User: The target is heavy metal-associated isoprenylated plant protein 47 from commelinids, or possibly one domain of it: MKKEVVIKVQMNCDKCRRKAMKLAASADGVDSVKIDGEDKNQLVVVGEGVDPVILTGILRKKIGSSDIVKVEEKKKDDGEKKSEEPKIEPIAWYHYTPECCA

The starting design is an 85-residue minibinder: SAIKILVKEFVKFAVDVVEEEEGKKISKEQREEIEKLMEEFAKELEENGAHDSEDYKEKIRKATGGNELLTKKLIEVMEDLIDLA

Folding the sequences together gives this model.
């Protein structure tokens, strides 16, 4: 069963964003990764057996503040899934601390 | 492999960053040429391990038509893929 996991990550430079993608792509079961979001602050990971909690923990340790935004089962176009609908507001919870860009 | 997963997305990301900074679109033909070149590099990297990156740096410079910023960003992508291998 494939999942789409969207994680909001504190990433202040393009090198940090590539590092986040490298960490995600190295995780077991990942089929694809990409950066999304207007401020390029969301990491989208698709794969089978992806553990969103473990991946977020790795990102918090190596990149910056990270929170799971969405976890959705991906299926062939044979059904609509109701996603968890957390209300994600534009927030000032991240004061940029560019640890990977230092 | 992680390299195969990443190469196309890293190239897409690099091009998007350059388009944003320069305020100009990279042509579809140029984007496709660059993607093909970087995918060839990634395949050779996976198959042969360490690879002579200087040859590919020149190929990148040619493929970008001398775009200095895009060439720099793509070389950074190449280095990140090598580090991953």
């Amino acid at each position: 069963m494939k999942k789409e996991v969207v994680i909001k990550v504190q990433m202040n430079c393009d090198k940090c964003r590539r590092k986040a993608m490298k960490l995600a792509a190295s995780a077991d079961g990942v089929d694809s990764v990409k950066i999304d979001g207007e401020d390029k602050n969301q990491l989208v990971v698709v794969g089978e057996g992806v553990d969103p909690v473990i991946l977020t923990g790795i990102l918090r340790k190596k990149i910056g503040s990270s929170d799971i935004v969405k976890v959705e089962e991906k299926k062939k176009d044979d059904g609509e899934k109701k996603s968890e609908e957390p209300k994600i507001e534009p927030i000032a919870w991240y004061h940029y601390t560019p640890e990977c860009c230092a | 492999s992680a390299i195969k997963i990443l190469v196309k997305e890293f190239v897409k990301f690099a091009v998007d960053v350059v388009e944003e900074e320069e305020g100009k679109k990279i042509s579809k033909e140029q984007r496709e040429e660059i993607e093909k070149l970087m995918e060839e590099f990634a395949k050779e990297l996976e198959e042969n391990g360490a690879h002579d990156s200087e040859d590919y740096k020149e190929k990148i410079r040619k493929a970008t038509g001398g775009n200095e910023l895009l060439t720099k960003k793509l070389i950074e992508v190449m280095e990140d893929l090598i580090d991953l291998a």

Where do they meet?

Reply: The binder's first and fourth helices face a target helix bearing Asp14, Arg17, Arg18, Met21, Lys22, Ala25 and Ser26. The site also takes in the target's strand from Asp31 to Ile35 and its loop residues Val30 and Lys40. All structures and effects on binding here come from computation, not experiment.

User: The first trial changes the binder's fourth helix, with glycine in place of Asp80 and glutamate in place of Leu84. What happens?

Reply: Asp80 forms salt bridges with the target's Arg18 and Lys22, and Leu84 rests against Lys22. The variant comes out far behind the start in the prediction, with no reliable placement on the target. Glycine removes the paired charge and tends to loosen helices, while glutamate gives up a nonpolar contact; either could be responsible.

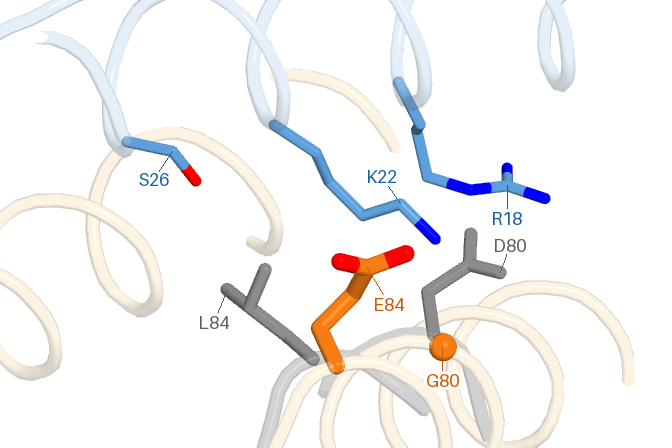
Glu84 and Gly80 laid onto the earlier pose near target Arg18, Lys22 and Ser26, with old side chains gray, new ones orange and target residues blue. These views use one predicted model apiece and draw its polar contacts as dashes; the text counts only contacts that most of the models share.

User: What about histidine in place of Phe10 and glutamine in place of Asp80?

Reply: Phe10 lies against the target's Arg18, Met21 and Lys22, while Asp80 pairs with that same arginine and lysine. Computed binding goes down sharply, and the pose becomes uncertain. Histidine is more polar than phenylalanine and glutamine is uncharged, so both nonpolar contact and electrostatic attraction may suffer.

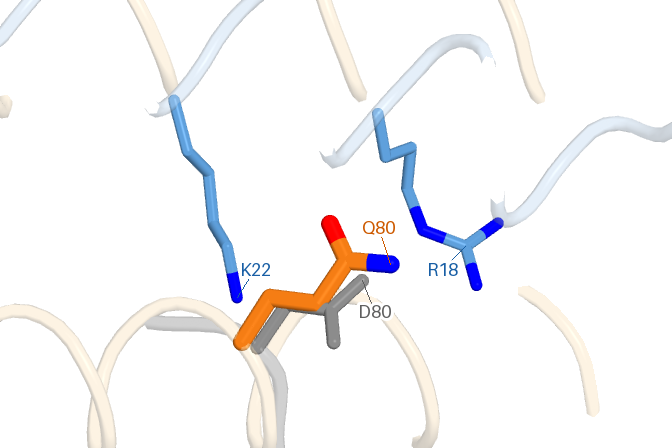
Gln80 laid onto the earlier pose beside target Arg18 and Lys22.

User: And isoleucine in place of Ala2, with lysine in place of Asp80?

Reply: Ala2 touches the target's Ala25, and Asp80 bridges Arg18 and Lys22. This is a much poorer predicted binder, without a dependable pose. Lysine would bring positive charge to an already positive patch, making repulsion a likely cause.

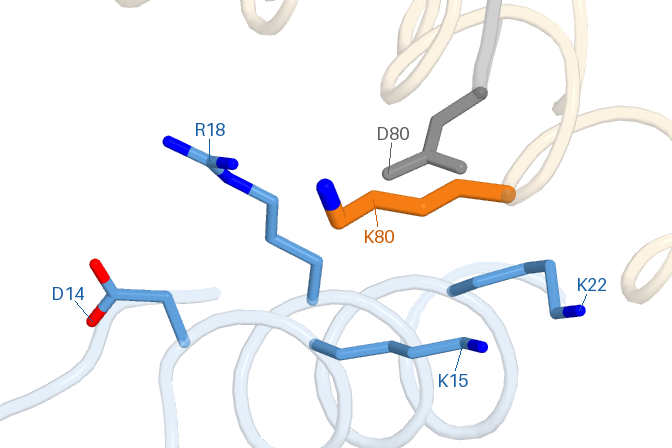
Lysine in place of Asp80, with target Asp14, Lys15, Arg18 and Lys22.

User: How does aspartate in place of Val17 fare, with leucine in place of Val77?

Reply: Val17 sits against the target's Asp14, and Val77 only grazes its Arg18. The pair ranks lower than the start. Leu77 makes fuller contact with Arg18 and Asp17 gains a salt bridge to Lys40, but Asp17 also lies close to Asp14. Repulsion between those acids may outweigh the gains.

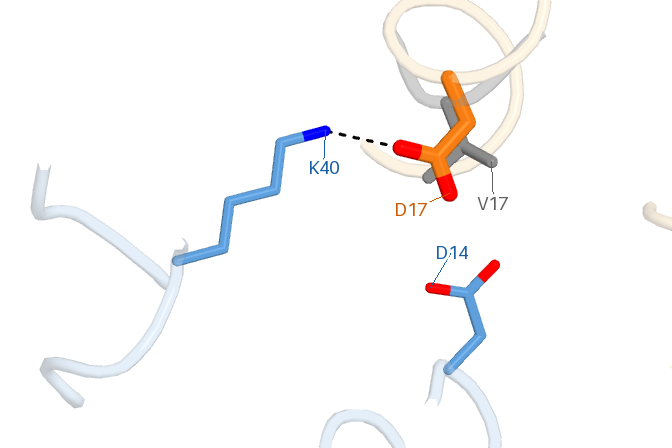
Aspartate in place of Val17, with target Asp14 and Lys40.

User: Next is phenylalanine in place of Glu9 and histidine in place of Val17.

Reply: Glu9 leans on the target's Lys34, and Val17 on its Asp14. The variant is predicted to bind far more weakly, and its position is unresolved. The added rings might crowd the interface, but there are no trustworthy contacts to confirm that.

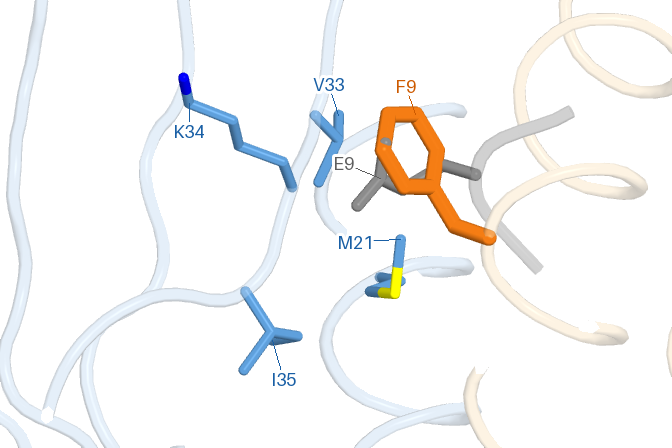
Phenylalanine in place of Glu9, with target Met21, Val33, Lys34 and Ile35.

User: What about isoleucine in place of Glu9 and leucine in place of Phe10?

Reply: Glu9 touches the target's Lys34, and Phe10 covers Arg18, Met21 and Lys22. Computed binding goes down steeply. Ile9 meets Met21 and Val33 instead of Lys34, and Leu10 no longer reaches Lys22. The binder's Ala2 also loses Ala25, and its Ile5 loses Asp31 and Ser32, suggesting that these branched side chains seat the first helix differently.

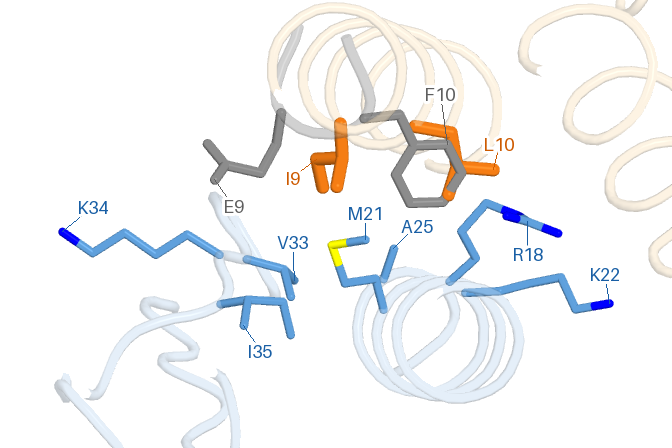
Leu10 and Ile9, with target Arg18, Met21, Lys22, Val33 and Lys34.

User: And methionine in place of Phe10, with leucine in place of Phe13?

Reply: Phe10 lies over the target's Arg18, Met21 and Lys22; Phe13 touches Asp14, Arg17, Met21, Ile35 and Lys40. This variant comes out ahead in the prediction and becomes the best design so far, so both substitutions carry forward. Met10 keeps the same partners, while Leu13 retains only Arg17 and Lys40. Flexible methionine and smaller leucine may settle more easily against long charged side chains, though the contacts alone don't explain the gain.

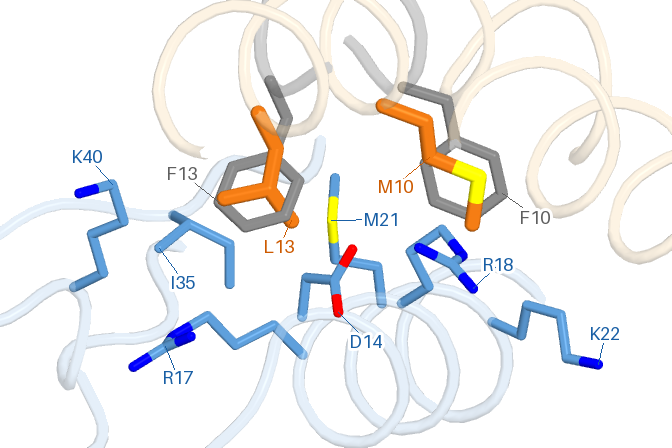
Leu13 and Met10, with target Asp14, Arg17, Arg18, Met21, Lys22 and Lys40.

User: From there, what does tryptophan in place of Leu13 do, with serine in place of Lys73?

Reply: Leu13 rests against the target's Arg17 and Lys40, and Lys73 forms a salt bridge with its Asp14. The variant ranks far lower than the best design so far. Trp13 keeps those neighbours and hydrogen-bonds to Asp14, but Ser73 makes no lasting contact, and the binder's Glu20 loses its bridge to Lys40. The new hydrogen bond probably cannot repay the lost charge pairs.

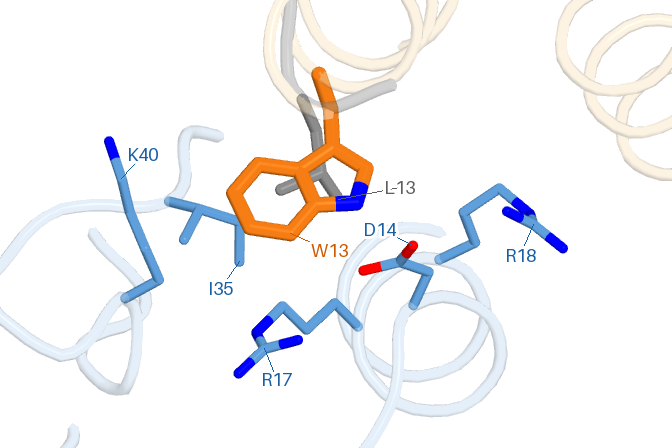
Tryptophan in place of Leu13, with target Asp14, Arg17 and Lys40.

User: How about phenylalanine in place of Leu6 and glutamine in place of Glu76?

Reply: Leu6 nestles among the target's Met21, Lys22 and Ala25. Glu76 pairs with Arg18, though it also lies near the like-charged Asp14. The result is a far poorer predicted binder with no clear docking position. The ring may be too bulky here, and glutamine cannot keep the salt bridge.

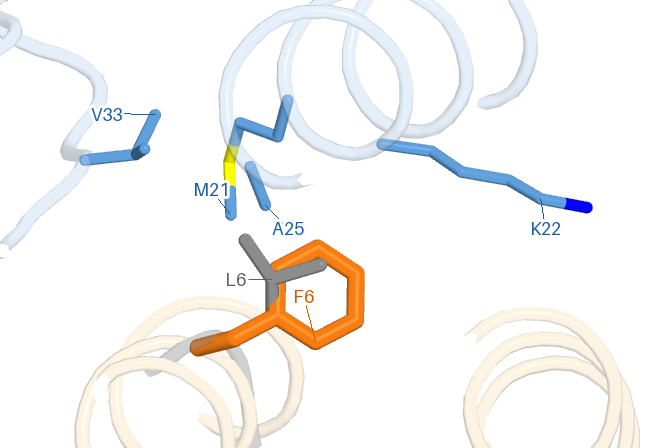
Phenylalanine in place of Leu6, with target Met21, Lys22, Ala25 and Val33.

User: What if aspartate goes in place of both Met10 and Leu84?

Reply: Met10 contacts the target's Arg18, Met21 and Lys22, and Leu84 also touches Lys22. Computed binding goes down heavily, leaving the pose in doubt. Acids might seem suited to those basic residues, but these positions probably need to cover the nonpolar stems of their side chains, which aspartate does poorly.

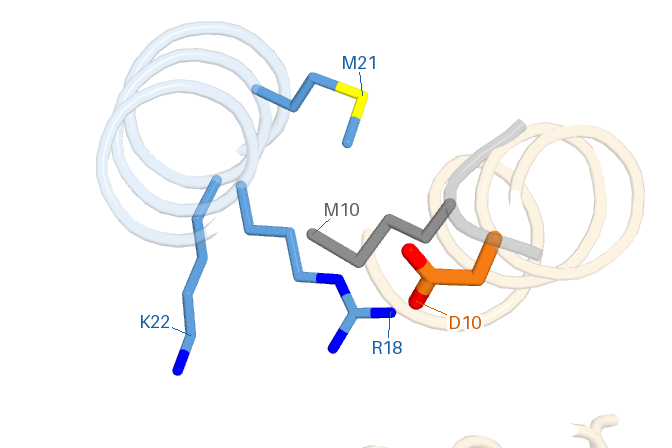
Aspartate in place of Met10, with target Arg18, Met21 and Lys22.

User: Now asparagine in place of Ile5 and alanine in place of Val77?

Reply: Ile5 lies along the target's Asp31, Ser32 and Val33, while Val77 brushes Arg18. The variant is predicted to bind more weakly. Ala77 still brushes Arg18, and Asn5 touches Ser32 and hydrogen-bonds to the Val33 backbone. Nearby contacts shift, with the binder's Leu6 losing Lys22 and its Met10 losing Met21, so asparagine may support the helix less well.

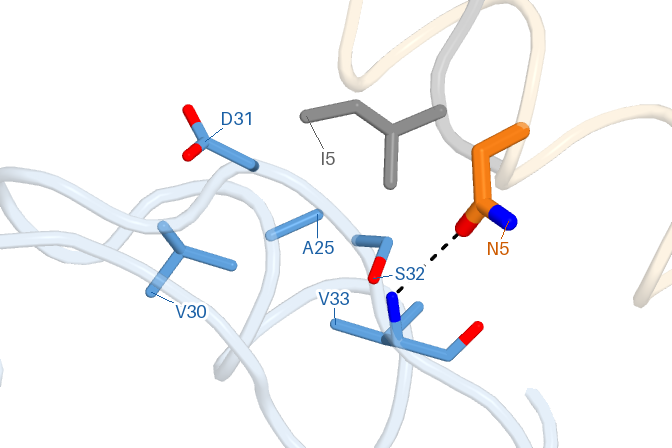
Asparagine in place of Ile5, with target Asp31, Ser32 and Val33.

User: And tyrosine in place of Glu20, with valine in place of Glu76?

Reply: Glu20 forms a salt bridge with the target's Lys40, and Glu76 with its Arg18. This one comes out behind in the prediction. Tyr20 finds the target's Tyr94, and Val76 scarcely reaches Arg18. The binder's Asp16 takes over pairing with Lys40, and its Glu9 gains Met21 and the Ile35 backbone, but these apparently do not make up for the original bridges.

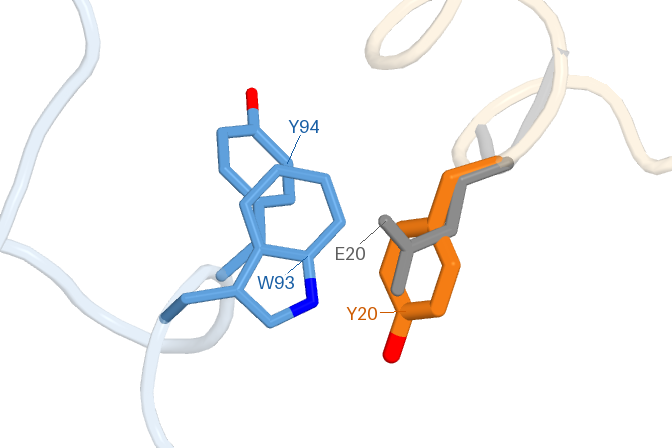
Tyrosine in place of Glu20 near target Trp93 and Tyr94, with the old binder laid onto the new pose.

User: What about glutamine in place of both Glu9 and Asp83?

Reply: Glu9 touches the target's Lys34, and Asp83 has a salt bridge to its Lys22. Computed binding is essentially unchanged, and the substitutions are not kept. Gln9 still touches Lys34 and Gln83 hydrogen-bonds to Lys22, though the binder's Met10 loses Met21. A neutral polar side chain seems adequate at these positions.

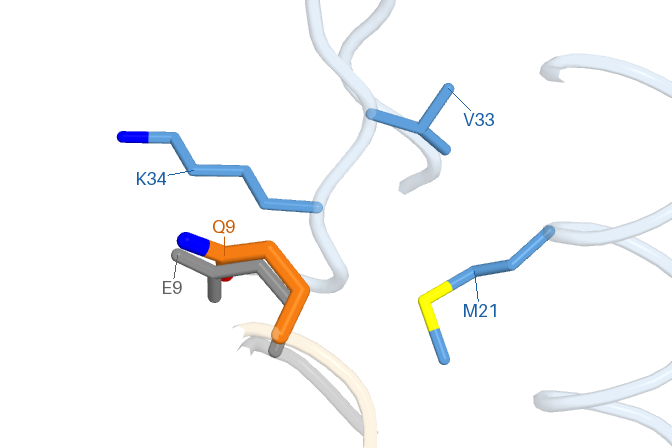
Glutamine in place of Glu9, with target Met21, Val33 and Lys34.

User: How does tryptophan in place of Leu13 fare alongside tyrosine in place of Asp80?

Reply: Leu13 meets the target's Arg17 and Lys40, and Asp80 pairs with Arg18 and Lys22. The variant ranks much lower and cannot be placed with confidence. Added bulk and lost charge are both plausible causes; like the other replacements for Asp80, tyrosine offers no acid to that basic patch.

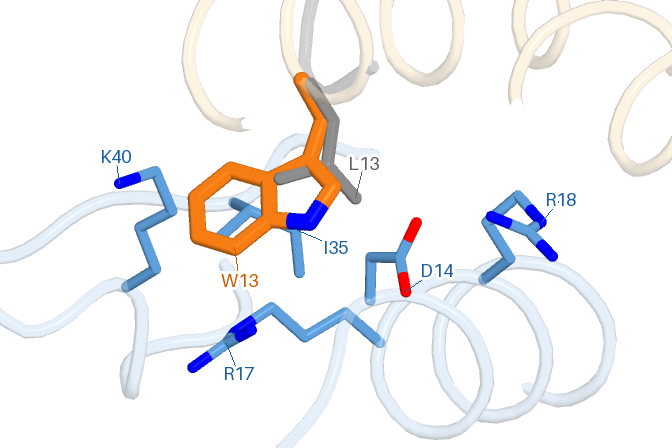
Trp13 laid onto the earlier pose near target Asp14, Arg17 and Lys40.

User: And asparagine in place of Ile5, with arginine in place of Lys73?

Reply: Ile5 contacts the target's strand from Asp31 to Val33, and Lys73 pairs with Asp14. Computed binding goes down. Arg73 preserves the salt bridge and Asn5 again bonds to the Val33 backbone, but the binder's Ala2 loses Ala25 and its Met10 loses Met21. Those recurring losses make asparagine the likelier cause.

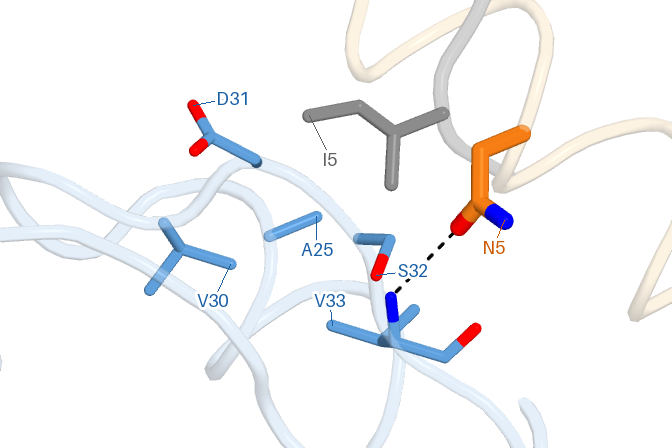
Asparagine in place of Ile5, with target Ala25, Asp31, Ser32 and Val33.

User: Next comes lysine in place of Ile5 and tyrosine in place of Leu6.

Reply: Ile5 lies on that same target strand, and Leu6 against Met21, Lys22 and Ala25. The variant is predicted to bind much more weakly, with no credible pose. A charge and a large polar ring probably fit badly in this fairly nonpolar part of the site.

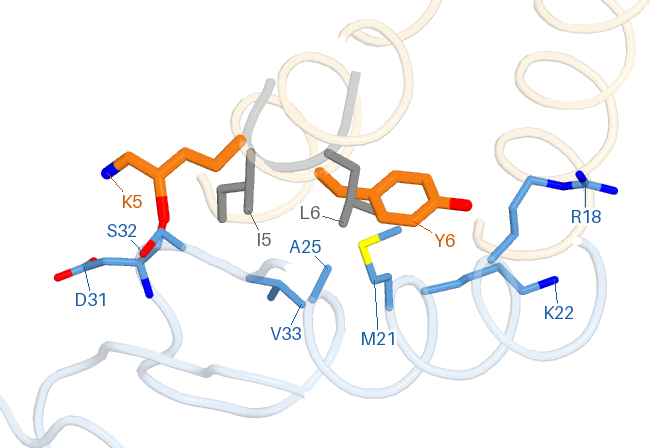
Tyr6 and Lys5, with target Met21, Lys22, Ala25, Asp31, Ser32 and Val33.

User: What about proline in place of Asp16 and glutamine in place of Glu20?

Reply: Asp16 only skims the target's Lys40, while Glu20 forms a salt bridge with it. This is a poorer predicted binder. Neither new residue keeps a stable target contact, and the binder's Leu13 loses Lys40 too. The missing charges may release that lysine, and proline may distort the helix.

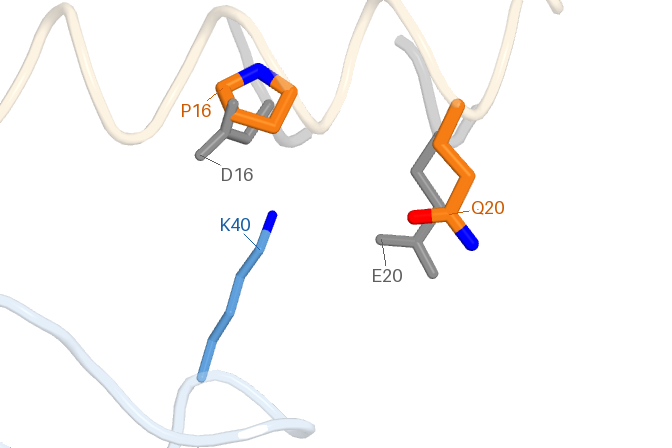
Gln20 and Pro16, with target Lys40.

User: And serine in place of Val17, with arginine in place of Glu21?

Reply: Val17 now lies just within reach of the target's Asp14 and Lys40, and Glu21 has no persistent partner. The pair ranks higher and carries forward as the best design so far. Ser17 hydrogen-bonds to Asp14, and the binder's Leu13 gains Asp14 while losing Lys40; its Met10 loses Met21. A small hydroxyl group plausibly suits that acid. Arg21 makes no lasting contact but might improve the surrounding charge, so neither substitution can take sole credit.

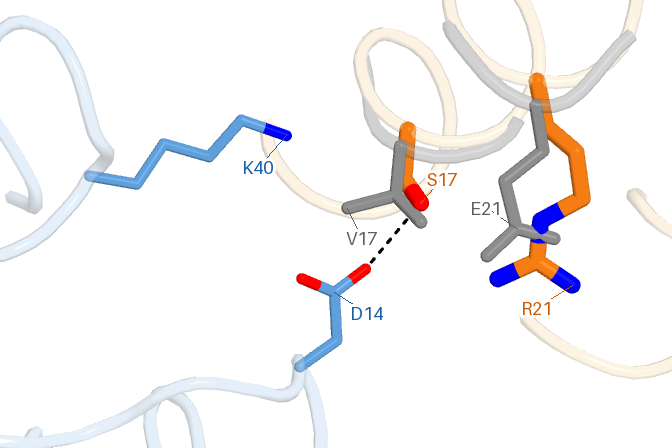
Ser17 and Arg21, with target Asp14 and Lys40.

User: What does isoleucine in place of Ala2 do, with asparagine in place of Ile5?

Reply: Ala2 touches the target's Ala25, and Ile5 its Asp31, Ser32 and Val33. The variant comes out behind the best design so far in the prediction. Ile2 keeps Ala25 and adds Asp31 and Ser32, while Asn5 bonds to the Val33 backbone. However, the binder's Leu6 loses Lys22, and its Glu20 and Lys73 lose their salt bridges, suggesting a shift that costs more than it gains.

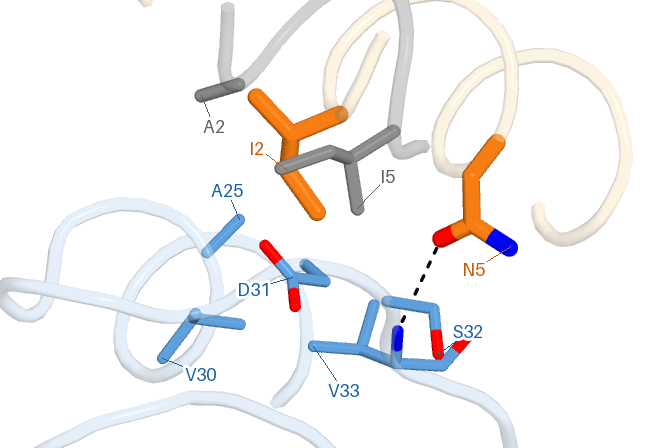
Asn5 and Ile2, with target Ala25, Asp31, Ser32 and Val33.

User: Which design is best overall?

Reply: The one with Met10, Leu13, Ser17 and Arg21. It is predicted to bind far more tightly than the start, with a confidently modelled interface: SAIKILVKEMVKLAVDSVEEREGKKISKEQREEIEKLMEEFAKELEENGAHDSEDYKEKIRKATGGNELLTKKLIEVMEDLIDLA

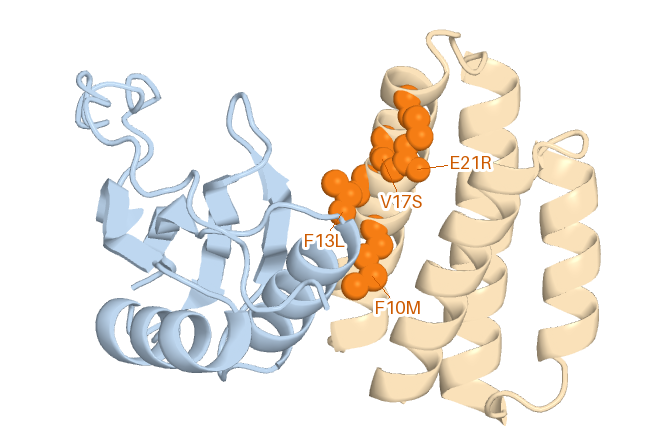
The final complex, with the target pale blue, the binder pale orange and side chains that differ from the start as orange spheres.

User: So what does this target want from a binder?

Reply: The predictions favor moderately sized nonpolar side chains along the binder's first helix: Ile5 against the target's strand, Leu6 by Met21 and Ala25, Met10 across Arg18 and Lys22, and Leu13 by Asp14 and Arg17. Further along, they favor small, polar Ser17 facing the target's Asp14, and acidic Glu20 facing Lys40.

On the fourth helix they favor complementary charges: Lys73 for the target's Asp14, Glu76 for Arg18, and especially Asp80 for Arg18 and Lys22, with Leu84 covering the stem of Lys22. Binder positions 9 and 83 tolerate glutamine.

Because the substitutions come in pairs, individual effects remain inferences. Still, the predictions argue against removing the acid at binder position 80, placing polar or charged residues at 5 or 10, putting aromatic rings at 6 or tryptophan at 13, and setting an acid at 17 beside the target's Asp14.